# Editing a nanobody against a mycobacterial SCP domain

The target was an SCP domain-containing protein from Mycobacteriaceae.

Target sequence: MTRKIFGSPPTCVAAAMLCVATLAVGSPAQASGDEGDAVLDLINATRAANGCGPLALNPQLTAAAARHALDVLHNGAEGHVGTDGSSISQRVRDAGYATNGSVGEVVFWGTGAARNPAAAVQWWMNSPGHRAIITDCGFTEAGFSAVSNGRKMSAAGDFGKR

Starting nanobody, numbered sequentially along the chain: QVQLVESGGGLVQAGDSLTLSCAASGRTSSIALMGWFRQHPGKEREFVASILSLNGRTYYADSVKGRFTISRDDVKNMVYLQMNSLKPEDTAVYYCAAYALVPVGGVPVLTNYWGQGTQVTVSS

Predicted complex (target, then binder):
Amino acid sequence: MTRKIFGSPPTCVAAAMLCVATLAVGSPAQASGDEGDAVLDLINATRAANGCGPLALNPQLTAAAARHALDVLHNGAEGHVGTDGSSISQRVRDAGYATNGSVGEVVFWGTGAARNPAAAVQWWMNSPGHRAIITDCGFTEAGFSAVSNGRKMSAAGDFGKR
Amino acid sequence: QVQLVESGGGLVQAGDSLTLSCAASGRTSSIALMGWFRQHPGKEREFVASILSLNGRTYYADSVKGRFTISRDDVKNMVYLQMNSLKPEDTAVYYCAAYALVPVGGVPVLTNYWGQGTQVTVSS
Repeated sequence: MTRKIFGSPPTCVAAAMLCVATLAVGSPAQASGDEGDAVLDLINATRAANGCGPLALNPQLTAAAARHALDVLHNGAEGHVGTDGSSISQRVRDAGYATNGSVGEVVFWGTGAARNPAAAVQWWMNSPGHRAIITDCGFTEAGFSAVSNGRKMSAAGDFGKR
Repeated sequence: QVQLVESGGGLVQAGDSLTLSCAASGRTSSIALMGWFRQHPGKEREFVASILSLNGRTYYADSVKGRFTISRDDVKNMVYLQMNSLKPEDTAVYYCAAYALVPVGGVPVLTNYWGQGTQVTVSS
């Protein structure tokens, strides 16, 4: 679940702006430029400080997060509904993550100095809805993606339990 | 509270190396991440490199990857930026940053702290 930002915002406010610098990062996977593992590491440090166990990296949740982070970056998605109409649960199922439990999602984008993983985690923890997801000690797995096009960075994280 | 003090800046020639240091003091056990940002004249601060306290994992901006190395000394609460093969476009004020988990209303949240900055000038 996502809430509207507040706190120390980046140089640009969140706006639904489709910015296509089609330098087509056709590279999948990873990595080159995807900082989702930095986000997961900071989330786990934050969870530990809040009394929760660490989230295990899950590749299916990572793929779902990457799909949505890219949708935010390139197509102007702003919340938890993809530009193709997809819900959090649908993206997680489409990625192959089998669960009969709840899933959670956090979403961020920023410009300027906010184009970094720490800014995303900082912003989420100052948002009560995002904070509730991150500090839900019942979640056991997650996947994150943080992708940039040189002006804007988007980050998404999907959380699960099994 | 975390205090950060940078050192090691200066004037060097293109192709030279330089090491920046950052000393952290205060509530250093709450630091989740330390790193370096830089600010070119007339521009916004940009990310350079970071290192996580939990596992020592490092991250670099594309413009410095392969040339710069971030490292830490946990005993001394120091973070270093080794800058090799310096170019004139590396000229900037370099800032140490720390992101610490600080309670706000009883909930630890990530809060950032900055040093005063150290000038690096790379001449042609």

All structures and binding outcomes here are computational estimates, and none was measured.

## The helical face around target L42 and T46

Round 1 changed the binder's L to V at position 33 in CDR1 and L to Y at position 101 in CDR3. L33 had packed against target L42, and L101 against target A45, T46 and A49. Predicted binding was much stronger, and this design became the running best.

V33 kept target L42 and reached A118, while Y101 lay against T46 and A49, hydrogen-bonding to T46, including its backbone. The pose also shifted, bringing binder framework residues F37 and R45 onto target A113. Tyrosine's ability to both pack and hydrogen-bond plausibly helped, but neither edit was tested alone.

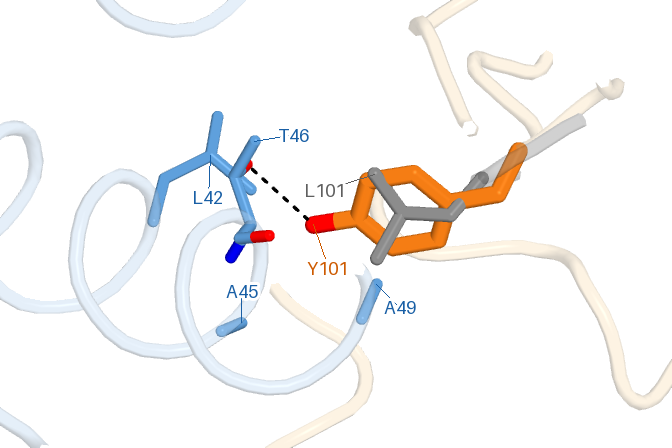
The binder's L to Y edit at position 101, with the old side chain gray, the new one orange, and target L42, A45, T46 and A49 blue. The close-ups each come from a single predicted structure, whose polar contacts are dashed; the text goes by what most predictions agree on, which may be fewer bonds.

## Target Q122 and the acidic patch at D41

Round 2 edited CDR3, with L to E at position 110 and T to A at position 111. L110 had rested on target V121 and Q122, whereas T111 only grazed Q122. The pair was predicted to diminish binding sharply and was dropped. No reliable pose emerged. Burying a carboxylate against valine would be costly, though the alanine may share the blame.

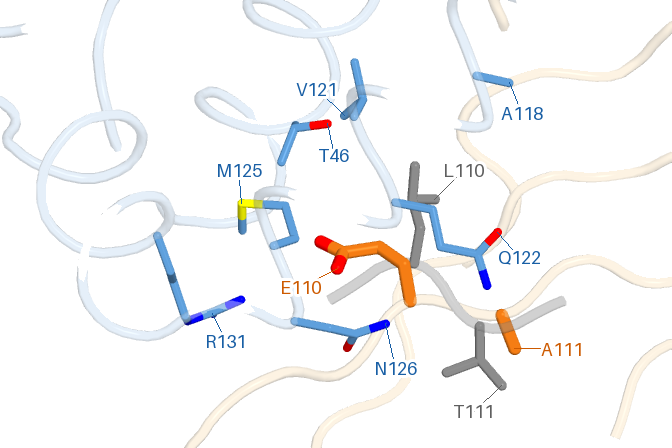
L to E at position 110 and T to A at position 111, near target V121, Q122 and M125.

In round 3, the edit was R to Y at position 57 in CDR2, where arginine had packed against target A38 and D41 and formed a salt bridge with D41. Predicted affinity was far lower than for the running best. Y57 scarcely reached D41, binder N55 lost its hydrogen bond to that aspartate, and binder V33 lost target A118. A neutral ring cannot replace the charge pair, which probably steadied neighboring contacts too.

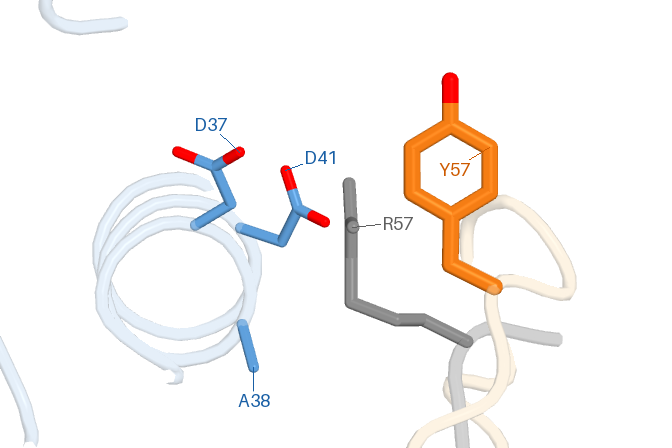
R to Y at position 57, beside target D37, A38 and D41.

## Around target A118 and Q122

Round 4 combined L to I at position 52 in CDR2 with Y to F at position 99 in CDR3. L52 had contacted target D41, and Y99 had covered target A118 and Q122. Conservative as both edits were, the variant badly underperformed the running best in silico. With no trustworthy pose, the missing hydroxyl and the altered branching both remained suspects.

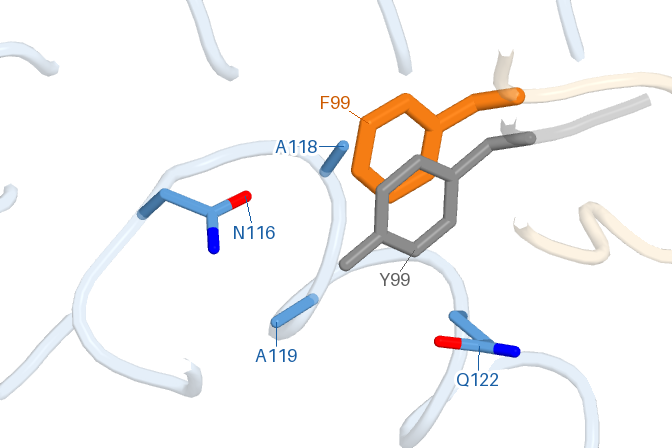
Y to F at position 99, with target N116, A118, A119 and Q122.

Round 5 took the same tyrosine off target A118 and Q122 with a single edit, Y to M at position 99. Predicted binding was much weaker, so Y99 stayed. The model could not place this binder confidently. Hydrophobic bulk alone was apparently insufficient, suggesting a need for tyrosine's flat ring, its hydroxyl or both.

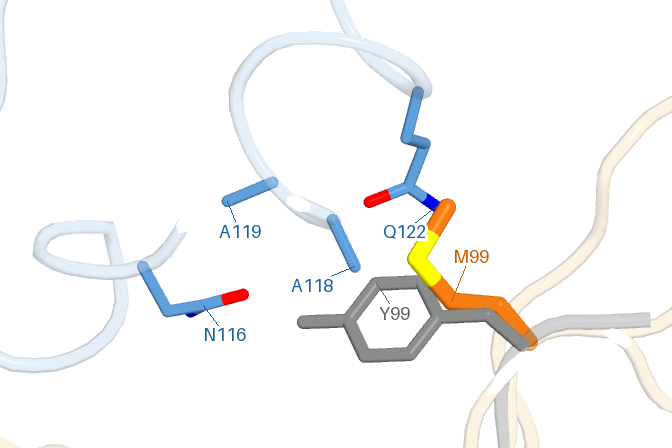
Y to M at position 99, laid onto the earlier design's pose, with target N116, A118, A119 and Q122.

Round 6 introduced N to I at position 112 in CDR3. This asparagine had hydrogen-bonded to target Q122 in the starting design but only brushed it in the running best. The edit was predicted to boost binding and was carried forward. I112 made equally marginal contact with Q122, so the contacts did not explain the gain.

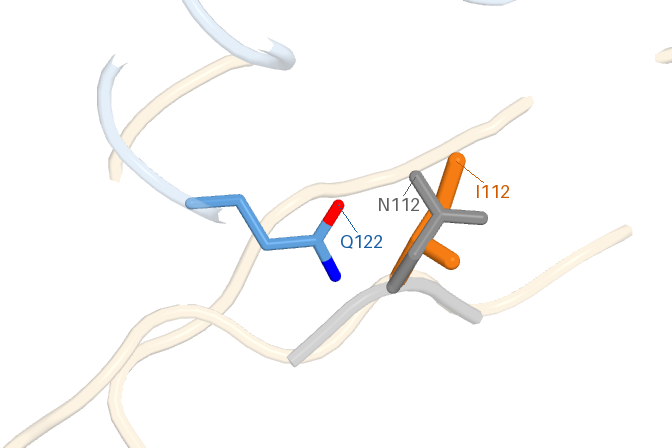
N to I at position 112, next to target Q122.

Round 7 paired Y to G at position 99 with Y to W at position 101. Y99 had spanned target A118, A119 and Q122, while Y101 had packed on target T46 and A49 and hydrogen-bonded to T46. Together the edits were predicted to be very harmful, and both tyrosines were retained. The pose was unresolved. Glycine removes a side chain outright, and tryptophan is larger than tyrosine and lacks its hydroxyl, so either could have been responsible.

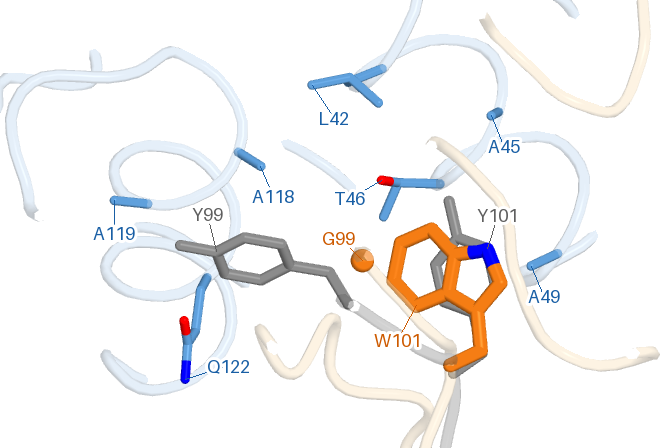
Y to W at position 101 and Y to G at position 99, with target T46, A49, A118, A119 and Q122.

Round 8 made one edit, Y in place of L at position 110, where leucine had nestled against target L42, V121 and Q122. Predicted affinity fell far below that of the running best, and no dependable pose was found. The site probably fits a compact aliphatic side chain and has little room for a rigid ring.

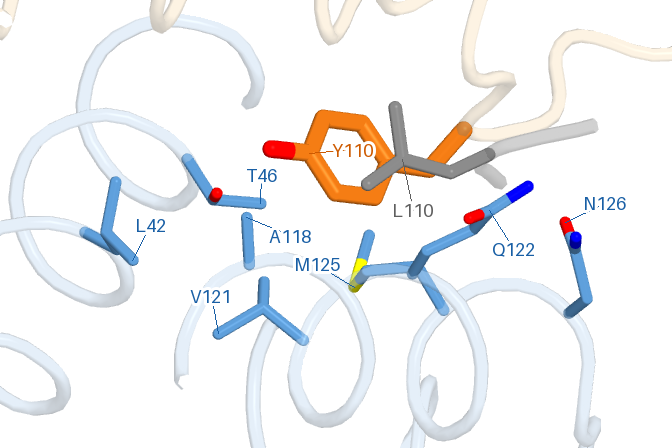
L to Y at position 110, among target L42, V121, Q122 and M125.

## From target D41 to N50, and the helix beside it

In round 9, the binder received L to A at position 52, shortening a side chain that had lain against target D41 and L42. The edit was predicted to be harmless but no help, and the running best stood. A52 had no consistent target contact, so leucine's packing seemed dispensable. That cast more suspicion on F99 in round 4, although isoleucine could have caused problems that alanine did not.

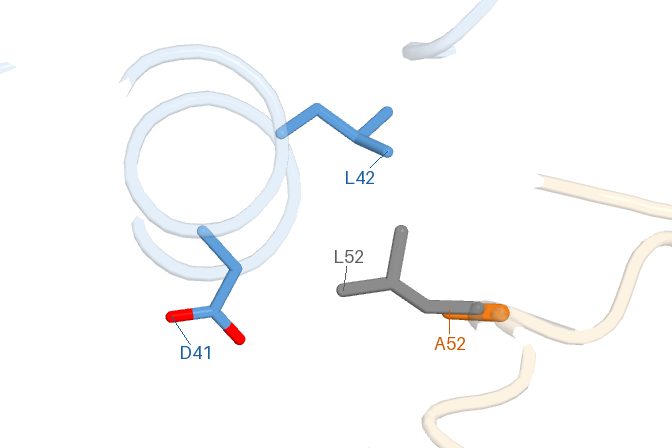
L to A at position 52, opposite target D41 and L42.

Round 10 brought Y to S at position 99 and I to P at position 112. Y99 had sat on target A118, A119 and Q122, and I112 had just skimmed Q122. The variant underperformed heavily in silico and was discarded, with no convincing pose. Serine offers a hydroxyl without the ring's reach, and proline may have distorted the base of CDR3, but their effects could not be separated.

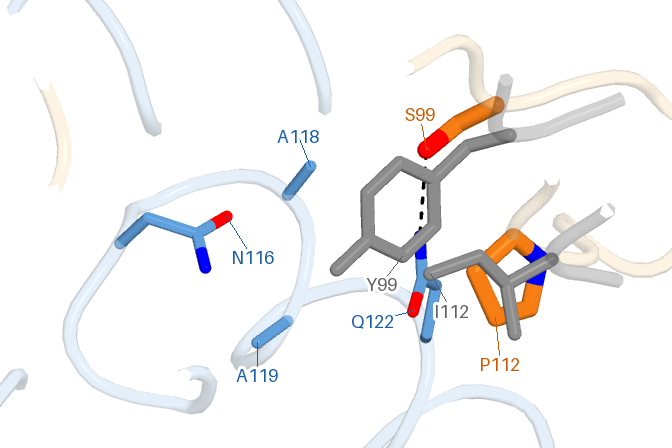
Y to S at position 99 and I to P at position 112, with target N116, A118, A119 and Q122.

The edit in round 11 was P to T at position 108 in CDR3. Proline had packed against target A49 and N50, with a backbone hydrogen bond to N50. Predicted binding was stronger, and T108 joined the running best. It kept the A49 contact and the hydrogen bond but no longer packed on N50. No new contact accounted for the gain, though a less constrained backbone may have let the loop settle.

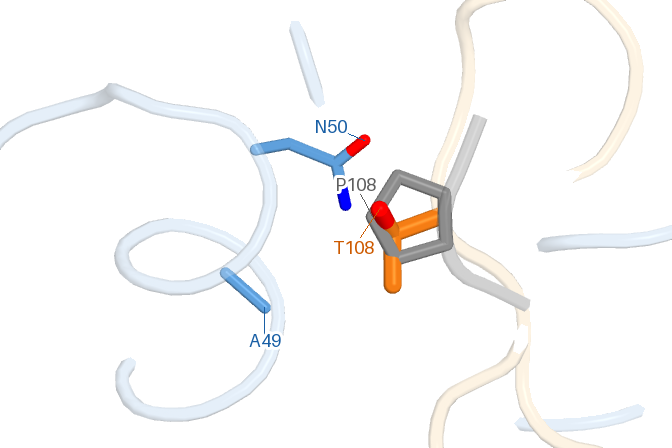
P to T at position 108, beside target A49 and N50.

Round 12 substituted L to P at position 54 in CDR2, where leucine made only glancing contact with target A45. Predicted affinity was essentially unchanged, and the edit was not kept. P54 stayed just as peripheral, suggesting that this position contributed little and could accommodate proline's restricted backbone.

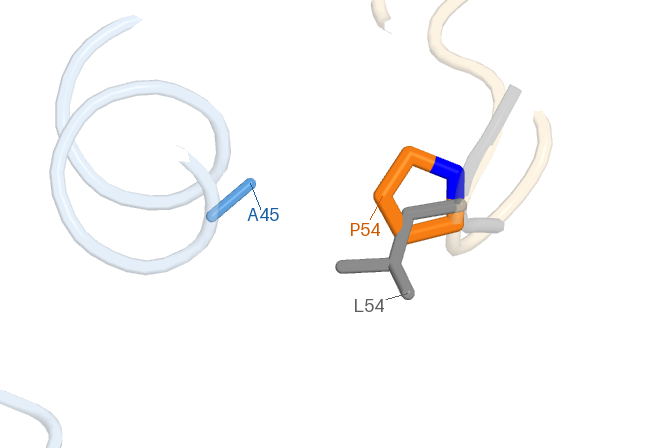
L to P at position 54, near target A45.

Round 13 joined Y to L at position 59 in CDR2 with L to S at position 110. Y59 had leaned on target E35, N116 and P117, and L110 on target V121 and Q122. The combination was predicted to diminish binding greatly and was set aside. Its placement was too uncertain to read contacts from. Small, polar serine would be expected to leave V121 poorly covered, but losing the ring at position 59 could also have mattered.

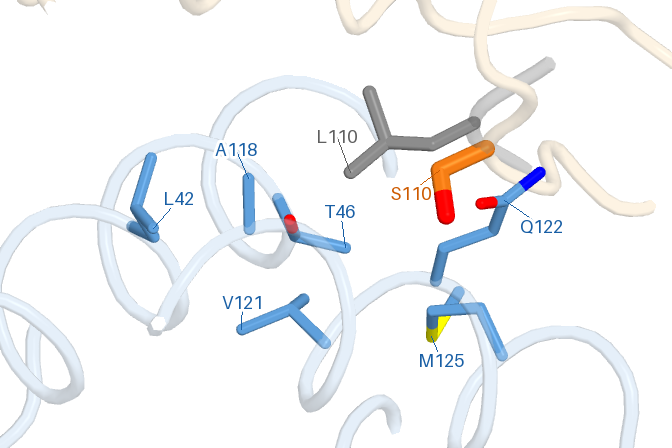
L to S at position 110, with target L42, V121, Q122 and M125.

Round 14 tried L to F at position 54, again replacing the leucine that hardly touched target A45. The variant performed about level with the running best in silico, so L54 remained. F54 packed on target D41, L42 and A45, but binder L52 lost its contact with D41. The ring may simply have traded one contact for others of little value.

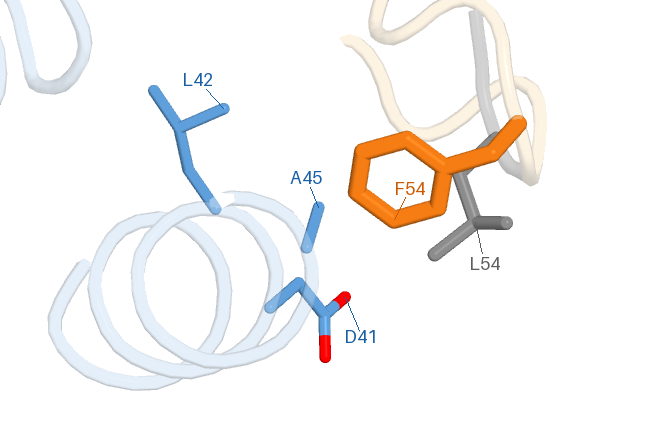
L to F at position 54, with target D41, L42 and A45.

Round 15 made two CDR3 edits, Y to I at position 101 and V to L at position 107. Y101 had hydrogen-bonded to target T46 and packed on T46 and A49, while V107 had rested against target R131. Predicted binding was far weaker, and neither edit was kept. L107 still met R131, but I101 packed only on target A45. Losing the T46 hydrogen bonds was the likelier cause, although that edit was not isolated.

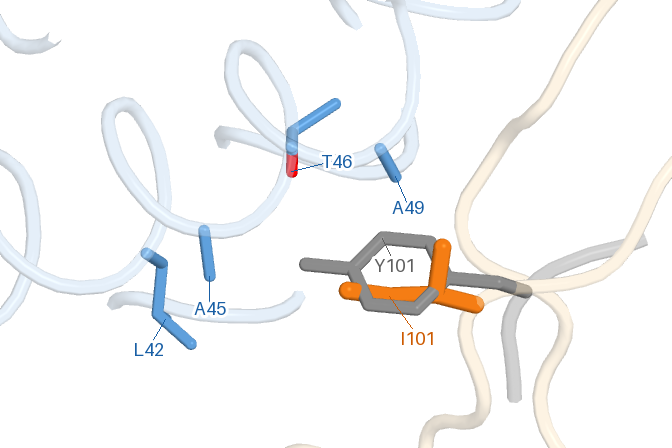
Y to I at position 101, with target L42, A45, T46 and A49.

## What this target wants from a binder

The overall best design came from round 11 and carried V33, Y101, T108 and I112. Its interface was modelled confidently, and its predicted binding was much stronger than that of the starting nanobody.

Final sequence: QVQLVESGGGLVQAGDSLTLSCAASGRTSSIAVMGWFRQHPGKEREFVASILSLNGRTYYADSVKGRFTISRDDVKNMVYLQMNSLKPEDTAVYYCAAYAYVPVGGVTVLTIYWGQGTQVTVSS

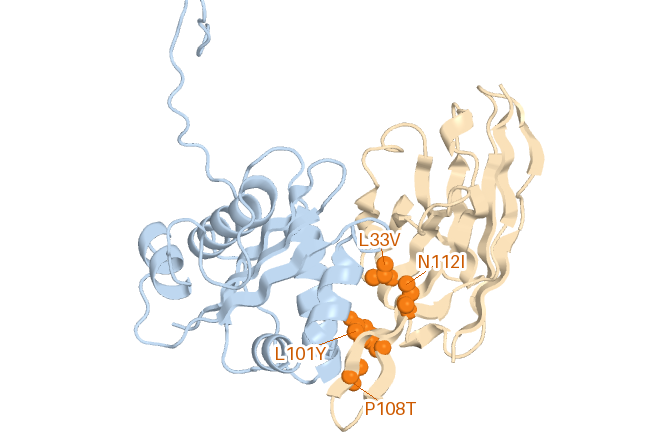
The final complex, with the target pale blue, the binder pale orange and side chains that differ from the start as orange spheres.

The predictions favor a positive charge at binder position 57 to pair with target D41, tyrosine at 99 over target A118, A119 and Q122, and a compact aliphatic leucine at 110 against target V121 and Q122. Single edits supported each of these. They also favor tyrosine at 101, hydrogen-bonded to target T46, alongside valine at 33, though that evidence came from paired edits.

Threonine at binder position 108 and isoleucine at 112 were each predicted to be helpful, for reasons the contacts left open. Binder Y59 and the framework contacts around target G112 and A113 rounded out the modelled interface, but were never tested alone. Binder position 52 tolerated alanine, and 54 tolerated proline or phenylalanine, without predicted gain.

The predictions argue against neutralizing R57, replacing Y99, or putting a bulky ring at 110. Less certainly, they also disfavor a charged or small polar residue at 110 and the loss of tyrosine at 101.